Mutations in a minibinder against a Diphyllobothriidae SCP domain-containing protein

Target sequence, possibly a single domain of the protein: MKYFFFPRARAWHGCKPLVFDEDLAIGALRHAREIIRRKNMHHSPAKDYGENLFLKEGKPGIRVHGAEATQAWYAEVADYDFNQDVQLPCVRFLLCLEGHFSQCIWTDTKRAGFAVASTPDGTIKVVVAQYKPPGNYIGQWIEKVPAPLNGQKPHPKPSDLSELTTLTMEWGIV

Starting binder, 71 residues: DVIFIEGNAEDAKEEGIKLAREELERTGEVPVKMLLLIFDKDGNIWGKANLTLYKDGSPEFILEVPRIHHQ

Modelled complex:
Amino acid sequence: MKYFFFPRARAWHGCKPLVFDEDLAIGALRHAREIIRRKNMHHSPAKDYGENLFLKEGKPGIRVHGAEATQAWYAEVADYDFNQDVQLPCVRFLLCLEGHFSQCIWTDTKRAGFAVASTPDGTIKVVVAQYKPPGNYIGQWIEKVPAPLNGQKPHPKPSDLSELTTLTMEWGIV
Amino acid sequence: DVIFIEGNAEDAKEEGIKLAREELERTGEVPVKMLLLIFDKDGNIWGKANLTLYKDGSPEFILEVPRIHHQ
């Protein structure tokens, strides 16, 4: 069974939806658990996929709902400049700041997997998303991250981003 | 406000909670919210954090780290 991620959000940018990849989801779950085990936020070591990380820490009983991680990642669109690429260090620096959004909308990326892990005491939840082919290659942002087709930066509701994210969250819950 | 931290996520959390408590003392207003930008020793952005300090004194910390490919 194939699941599509971000069909609405990617369509706003003229991109095809991402196809669910079970191997990426399994890898995402493994890495979310590794972050919890190490008590340290870090990227997984393999370089043949992209990766977005989200960690929430608070009182016992914290929740990460529906598309919350995806919404936080996509919300970077508000400050994103679609006409910039890496000519100056300060511009490269700013593009790296919005690198969660740029991975979500990367034109060449076709497949994704998501997972969630929690500490037993319920004070930390980690969401990992992995993407193939990887995005965020330095120097490729103008070409690979298209502006919205209608010329307006979207203000998505959680439901605009959650069609397959809820299944991914339930898939990865420990 | 936007706060720049050189270090790691734990340094950002510790400094963020300290600054949020100082802001609460100064203004008396809750929740206190802060955006923390975290830089590695080479000056590259490593990640960002949103810290919320609630009325009961409890902090909530959201940390996000993108992956950037150099080749």
């Amino acid at each position: 069974m194939k699941y599509f991620f971000f069909p609405r959000a990617r369509a706003w940018h003229g991109c095809k939806p991402l196809v669910f990849d079970e191997d990426l989801a399994i890898g995402a779950l493994r890495h979310a658990r590794e972050i919890i085990r190490r008590k340290n936020m870090h990227h997984s070591p393999a370089k043949d996929y992209g990766e977005n990380l989200f960690l929430k820490e608070g009182k016992p009983g914290i929740r990460v709902h529906g598309a919350e991680a995806t919404q936080a990642w996509y919300a970077e669109v508000a400050d994103y400049d679609f006409n910039q690429d890496v000519q100056l260090p300060c511009v490269r620096f700013l593009l790296c700041l919005e690198g969660h959004f740029s991975q979500c909308i990367w034109t060449d990326t076709k497949r994704a997997g998501f997972a969630v892990a929690s500490t037993p005491d319920g004070t930390i939840k980690v969401v990992v998303a992995q993407y193939k082919p990887p995005g965020n290659y330095i120097g490729q942002w103008i070409e690979k991250v298209p502006a919205p087709l209608n010329g307006q930066k979207p203000h998505p509701k959680p439901s605009d981003l959650s069609e397959l994210t809820t299944l991914t969250m339930e898939w990865g819950i420990v | 406000d936007v706060i720049f931290i050189e270090g790691n996520a734990e340094d950002a959390k510790e400094e963020g909670i300290k600054l949020a408590r100082e802001e609460l003392e100064r203004t008396g207003e809750v929740p206190v919210k802060m955006l923390l930008l975290i830089f590695d020793k080479d000056g590259n952005i490593w990640g960002k954090a949103n810290l919320t300090l609630y009325k009961d004194g409890s902090p909530e910390f959201i940390l996000e780290v993108p992956r950037i490919h150099h080749q």

The site comprised target strand residues E51 to E57, nearby helical residues including A72, W73, L97 and H100, and loops bearing M41, H43, K47, K59 and P134 to I138. The binder met it mainly through its fourth strand and the C-terminal tail that followed. All structures were modeled, so every binding effect described here is a prediction and not a measurement. Each round mutated the best design so far, the incumbent, and was compared with it. Mutations always refer to the binder.

Round 1 tested L63I in the fourth strand, where the leucine rested on target M41 and formed a backbone hydrogen bond with target L55. The mutation was predicted to stabilize the complex, and the variant became the incumbent. Isoleucine kept both interactions and also packed against L55. That added contact, and the preference of β-branched residues for strands, may have helped.

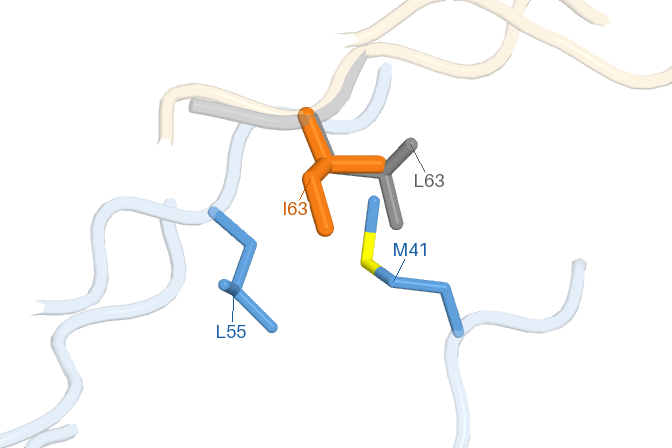
Close-up of L63I with target M41 and L55, with the old side chain in gray, the new one in orange and target residues in blue. Only one of the repeated predictions is pictured each time, with dashes for its possible hydrogen bonds; the text follows the consensus of the predictions, so the two can differ.

Round 2 introduced V65L at the start of the tail. The valine contacted target M41, H43 and L53, and its backbone hydrogen-bonded to H43, H100 and the L53 backbone. V65L was a predicted loss for binding and was dropped. Leucine additionally reached target H42 but lost the backbone bond to L53, suggesting that the longer side chain pried the chains apart there.

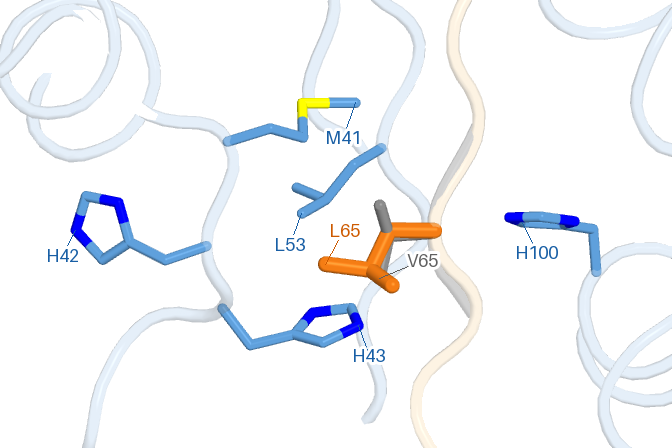
V65L with target M41, H42, H43, L53 and H100.

Round 3 examined L36I, at a second-strand position with no persistent target contact. The variant was expected to keep the incumbent's affinity and was not adopted. Isoleucine likewise stayed clear of the target.

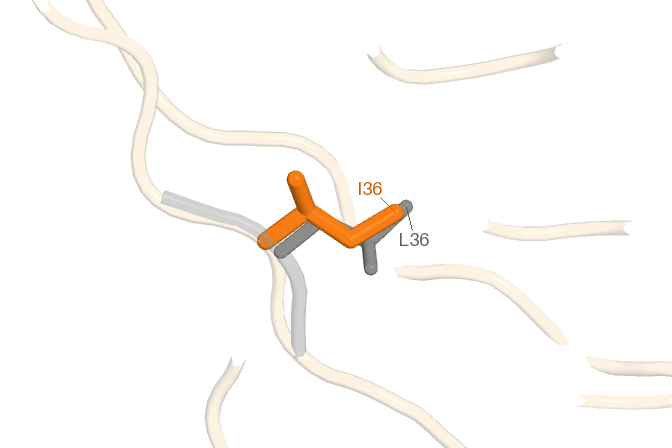
L36I, with no target residue near enough to draw.

Round 4 made I68F in the tail, where isoleucine lay against target C96, N136, I138 and W141. The variant tied with the incumbent on predicted affinity and was set aside. Phenylalanine exchanged the I138 contact for one with G99, so the ring apparently redistributed the packing without improving it.

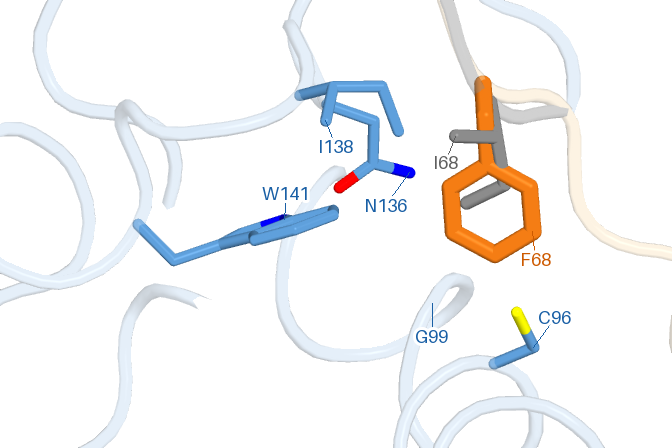
I68F with target C96, G99, N136, I138 and W141.

Round 5 tested I63F, replacing the isoleucine that touched target M41 and L55. The models showed no clear difference in complex formation, and I63 stayed. Phenylalanine preserved both contacts and the backbone bond to L55, implying room for a larger hydrophobic group but no reward for it.

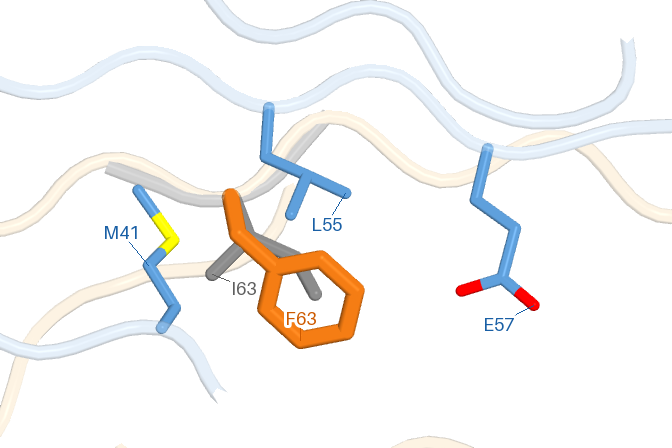
I63F with target M41, L55 and E57.

Round 6 introduced E64W in the fourth strand. The glutamate packed against target F54 and W73 and lay near the like charge of target E76. The mutation made the binder far less sticky in the models and was rejected. Tryptophan contacted W73 and H100 but no longer F54. Although the charge repulsion was gone, the rigid, bulky indole probably fitted this space poorly.

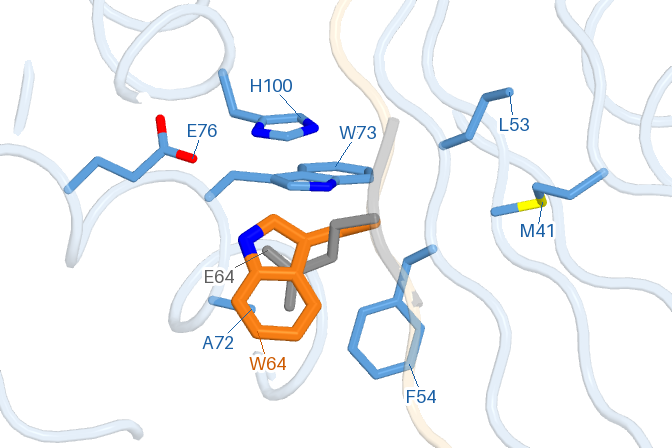
E64W with target residues including F54, W73, E76 and H100.

Round 7 examined I62F, at a fourth-strand position resting on target F54 and K56. It was predicted to destabilize the complex severely and was discarded. Phenylalanine touched the same residues, but binder V65 lost its packing on target M41 and L53 and its backbone bond to L53. The ring may have displaced the downstream chain, a cost that new polar contacts elsewhere evidently did not offset.

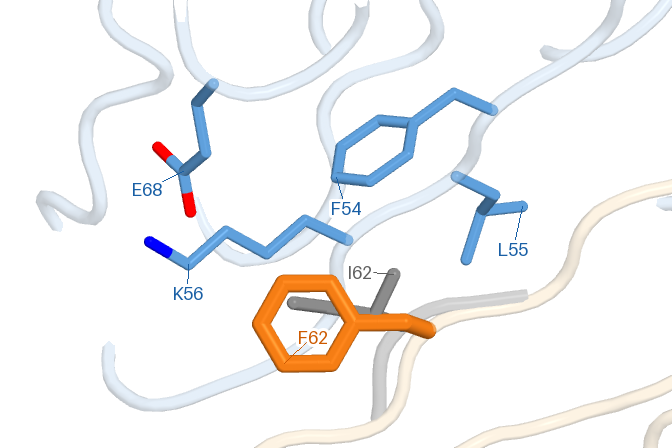
I62F with target F54, L55, K56 and E68.

Round 8 made E60Q in the same strand, where glutamate lay against target K56. The mutation was computed to be binding-neutral and was not kept. Glutamine packed on K56 as well, which suggested that the negative charge contributed little despite the neighboring lysine.

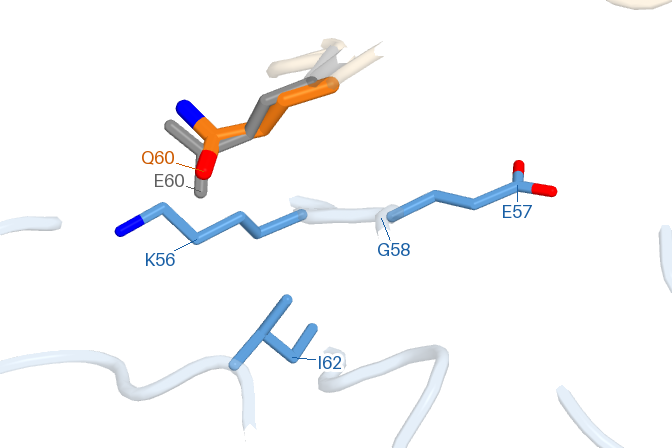
E60Q with target K56, E57, G58 and I62.

Round 9 tested D56I in the loop before the fourth strand, where aspartate formed a salt bridge with target K59. The variant was predicted to lose a great deal of affinity and was rejected. Isoleucine found no lasting target contact. Loss of the ion pair was the likely cause, though a branched hydrophobic residue may also have suited the loop poorly.

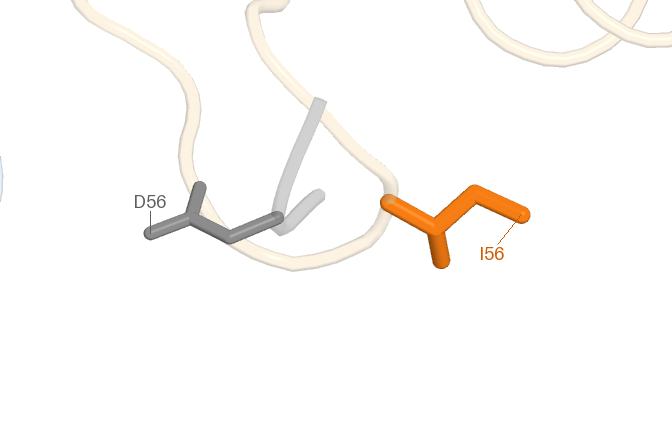
D56I, with the old binder laid onto the new pose and no target residue near enough to draw.

Round 10 introduced F39Y in the second strand, at a ring that touched target F93. Predicted affinity was level with that of the incumbent, which remained in place. Tyrosine made no stable target contact, so the F93 interaction appeared dispensable.

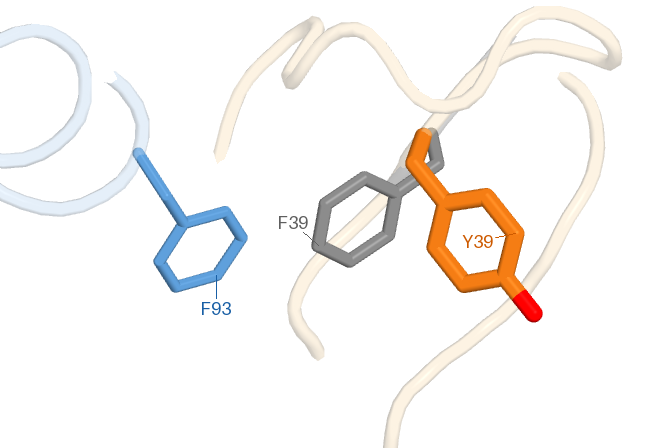
F39Y with target F93.

Round 11 examined E64S, again replacing the glutamate beside target F54, W73 and E76. The computed consequence for complex formation was a loss, and the mutation was dropped. Serine touched only H100, while binder V65 and I68 lost contact with target M41 and C96, respectively. Removing the charge was again insufficient, and serine was probably too small to replace the glutamate's packing.

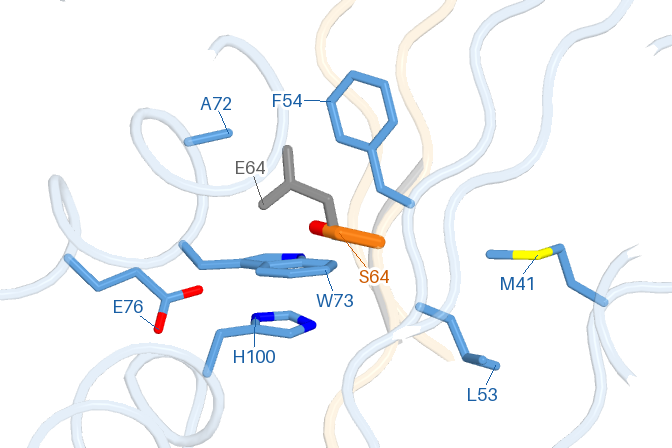
E64S with target residues including F54, W73, E76 and H100.

Round 12 made R67N in the tail. The arginine formed a salt bridge and a backbone bond with target E51, packed on H43, G50 and E51, and hydrogen-bonded to the backbones of S44, A46 and Y49. Its own backbone also bonded to H43 and N136. The mutation made the binder stickier in the models, and this variant became the incumbent.

The binding pose shifted. Asparagine hydrogen-bonded to target N52 and the backbones of E51 and G99, and lay against G99 and H100. Binder I68 now packed on target H43, and binder H69 on I138 and W141. Meanwhile, binder L37 and F39 left target L97 and F93, and binder K48 lost its salt bridge to target E76. The short amide may have let the tail settle into a better arrangement, although the gain could not be traced to any single contact.

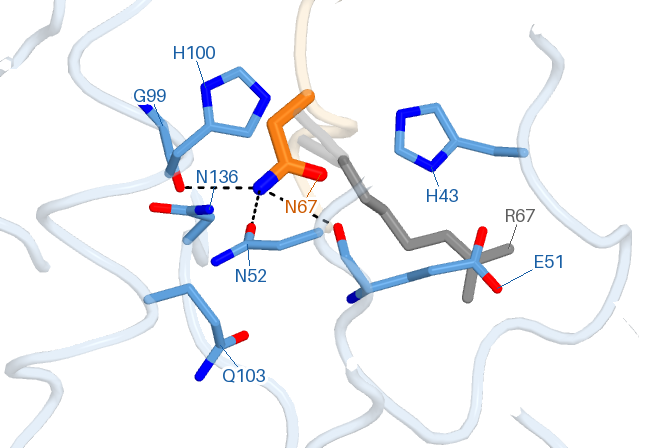
R67N with target residues including H43, E51, N52, G99 and H100.

Round 13 tested L35P, at a second-strand position that made no regular contact with the target. Predicted stability of the complex was essentially unchanged, and the mutation was not adopted. Proline also stayed off the target, while binder K13 gained packing on target E57. Since proline often disrupts strands, this result said little about its safety for the fold.

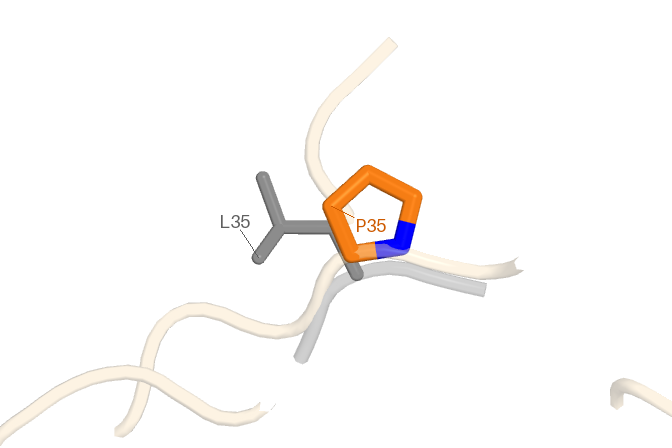
L35P, with no target residue near enough to draw.

Round 14 introduced the reversion I63L. In the shifted pose, the isoleucine packed on target L55 and bonded to its backbone. The reversion was binding-neutral in the prediction, and I63 was retained. Leucine now made the same contacts, including the L55 packing it had originally lacked, so isoleucine's earlier advantage seemed to depend on context.

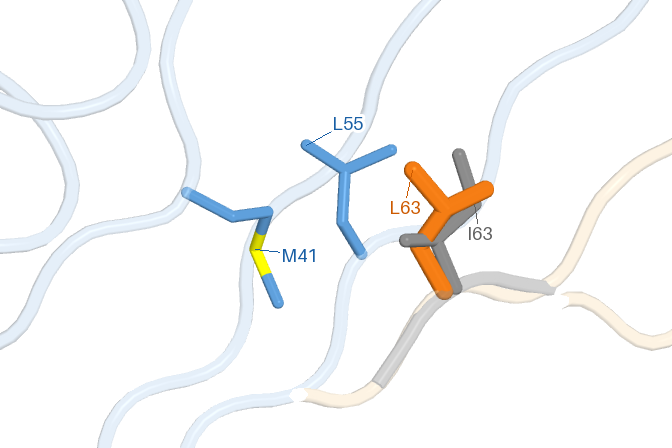
I63L with target M41 and L55.

Round 15 examined H70L near the end of the tail. The histidine lay against target K47, P134 and Y137 and formed backbone bonds with N136 and I138. The variant was expected to match the incumbent's affinity and was not carried forward. Leucine preserved all these interactions, though binder N67 lost contact with target H100. Backbone pairing and side-chain bulk probably mattered more here than the imidazole itself.

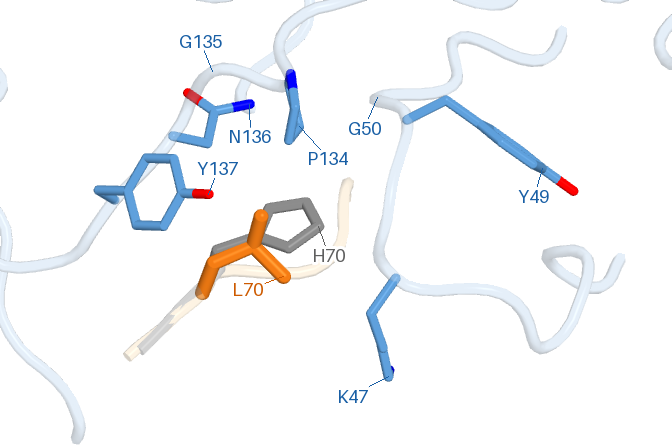
H70L with target residues including K47, P134, N136 and Y137.

Round 16 made K48I/E60V. The third-strand lysine rested on target L97, and the glutamate on target K56. The double mutant tied with the incumbent on predicted affinity and was set aside. Both contacts persisted, and valine also reached target I62. Added hydrophobicity brought no apparent net benefit, although opposing effects of the two mutations could not be excluded.

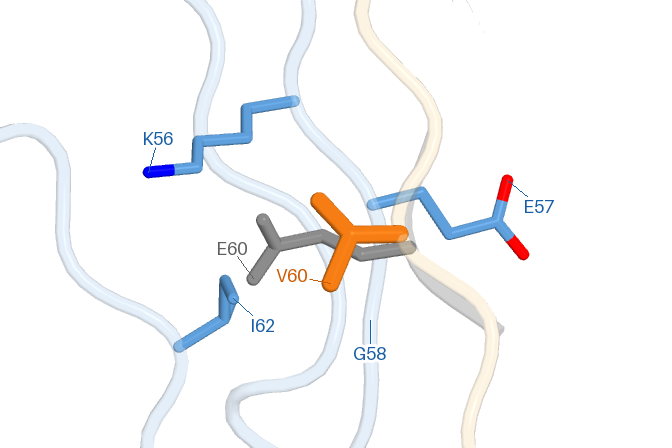
E60V with target K56, E57, G58 and I62.

Round 17 tested E6Q/E64M. Binder E6, in the first strand, had no persistent target contact, and E64 was by now notable only for lying near the like charge of target E76. The computed consequence for complex formation was a gain, and both mutations were kept. Q6 stayed away from the target, whereas M64 packed on target A72 and H100. Flexible, uncharged methionine may have filled a space that tryptophan crowded and serine left empty. However, those residues were tried before the pose shifted, and neither mutation in this pair was tested alone.

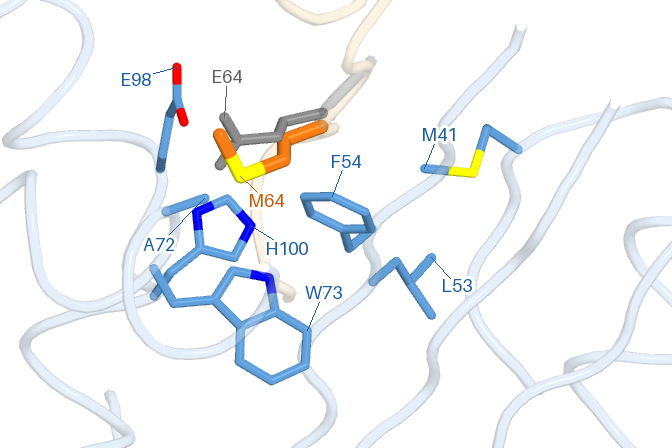
E64M with target residues including F54, A72, W73 and H100.

The best design overall was E6Q/L63I/E64M/R67N. It was predicted to bind far better than the starting design, and its interface was modeled with confidence.

Final binder: DVIFIQGNAEDAKEEGIKLAREELERTGEVPVKMLLLIFDKDGNIWGKANLTLYKDGSPEFIIMVPNIHHQ

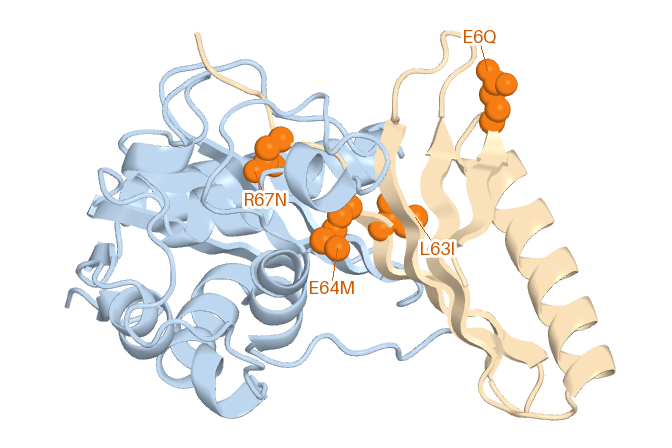
The whole final complex, with the target in pale blue, the binder in pale orange and side chains that differ from the start as orange spheres.

For this target, the predictions favored a binder strand paired through its backbone with target L55 and E57, followed by a tail reaching N136 and I138. They favored aspartate at binder position 56, opposite target K59, and compact β-branched residues at 62 and 65, against target F54 and M41. Position 63 suited a hydrophobic side chain on target L55, with isoleucine at least as good as the alternatives. Position 67 preferred a short amide, bonding to target E51, N52 and G99, over arginine and its salt bridge. Methionine at 64, on target A72 and H100, was favored in combination with E6Q.

Binder H69 lay on target I138 and W141 in the final model but was never varied. Positions 35, 36, 39, 48, 60, 68 and 70 tolerated the substitutions tried, without predicted benefit. The predictions argued against phenylalanine at 62, leucine at 65, tryptophan or serine at 64, and trading the aspartate at 56 for a hydrophobic residue.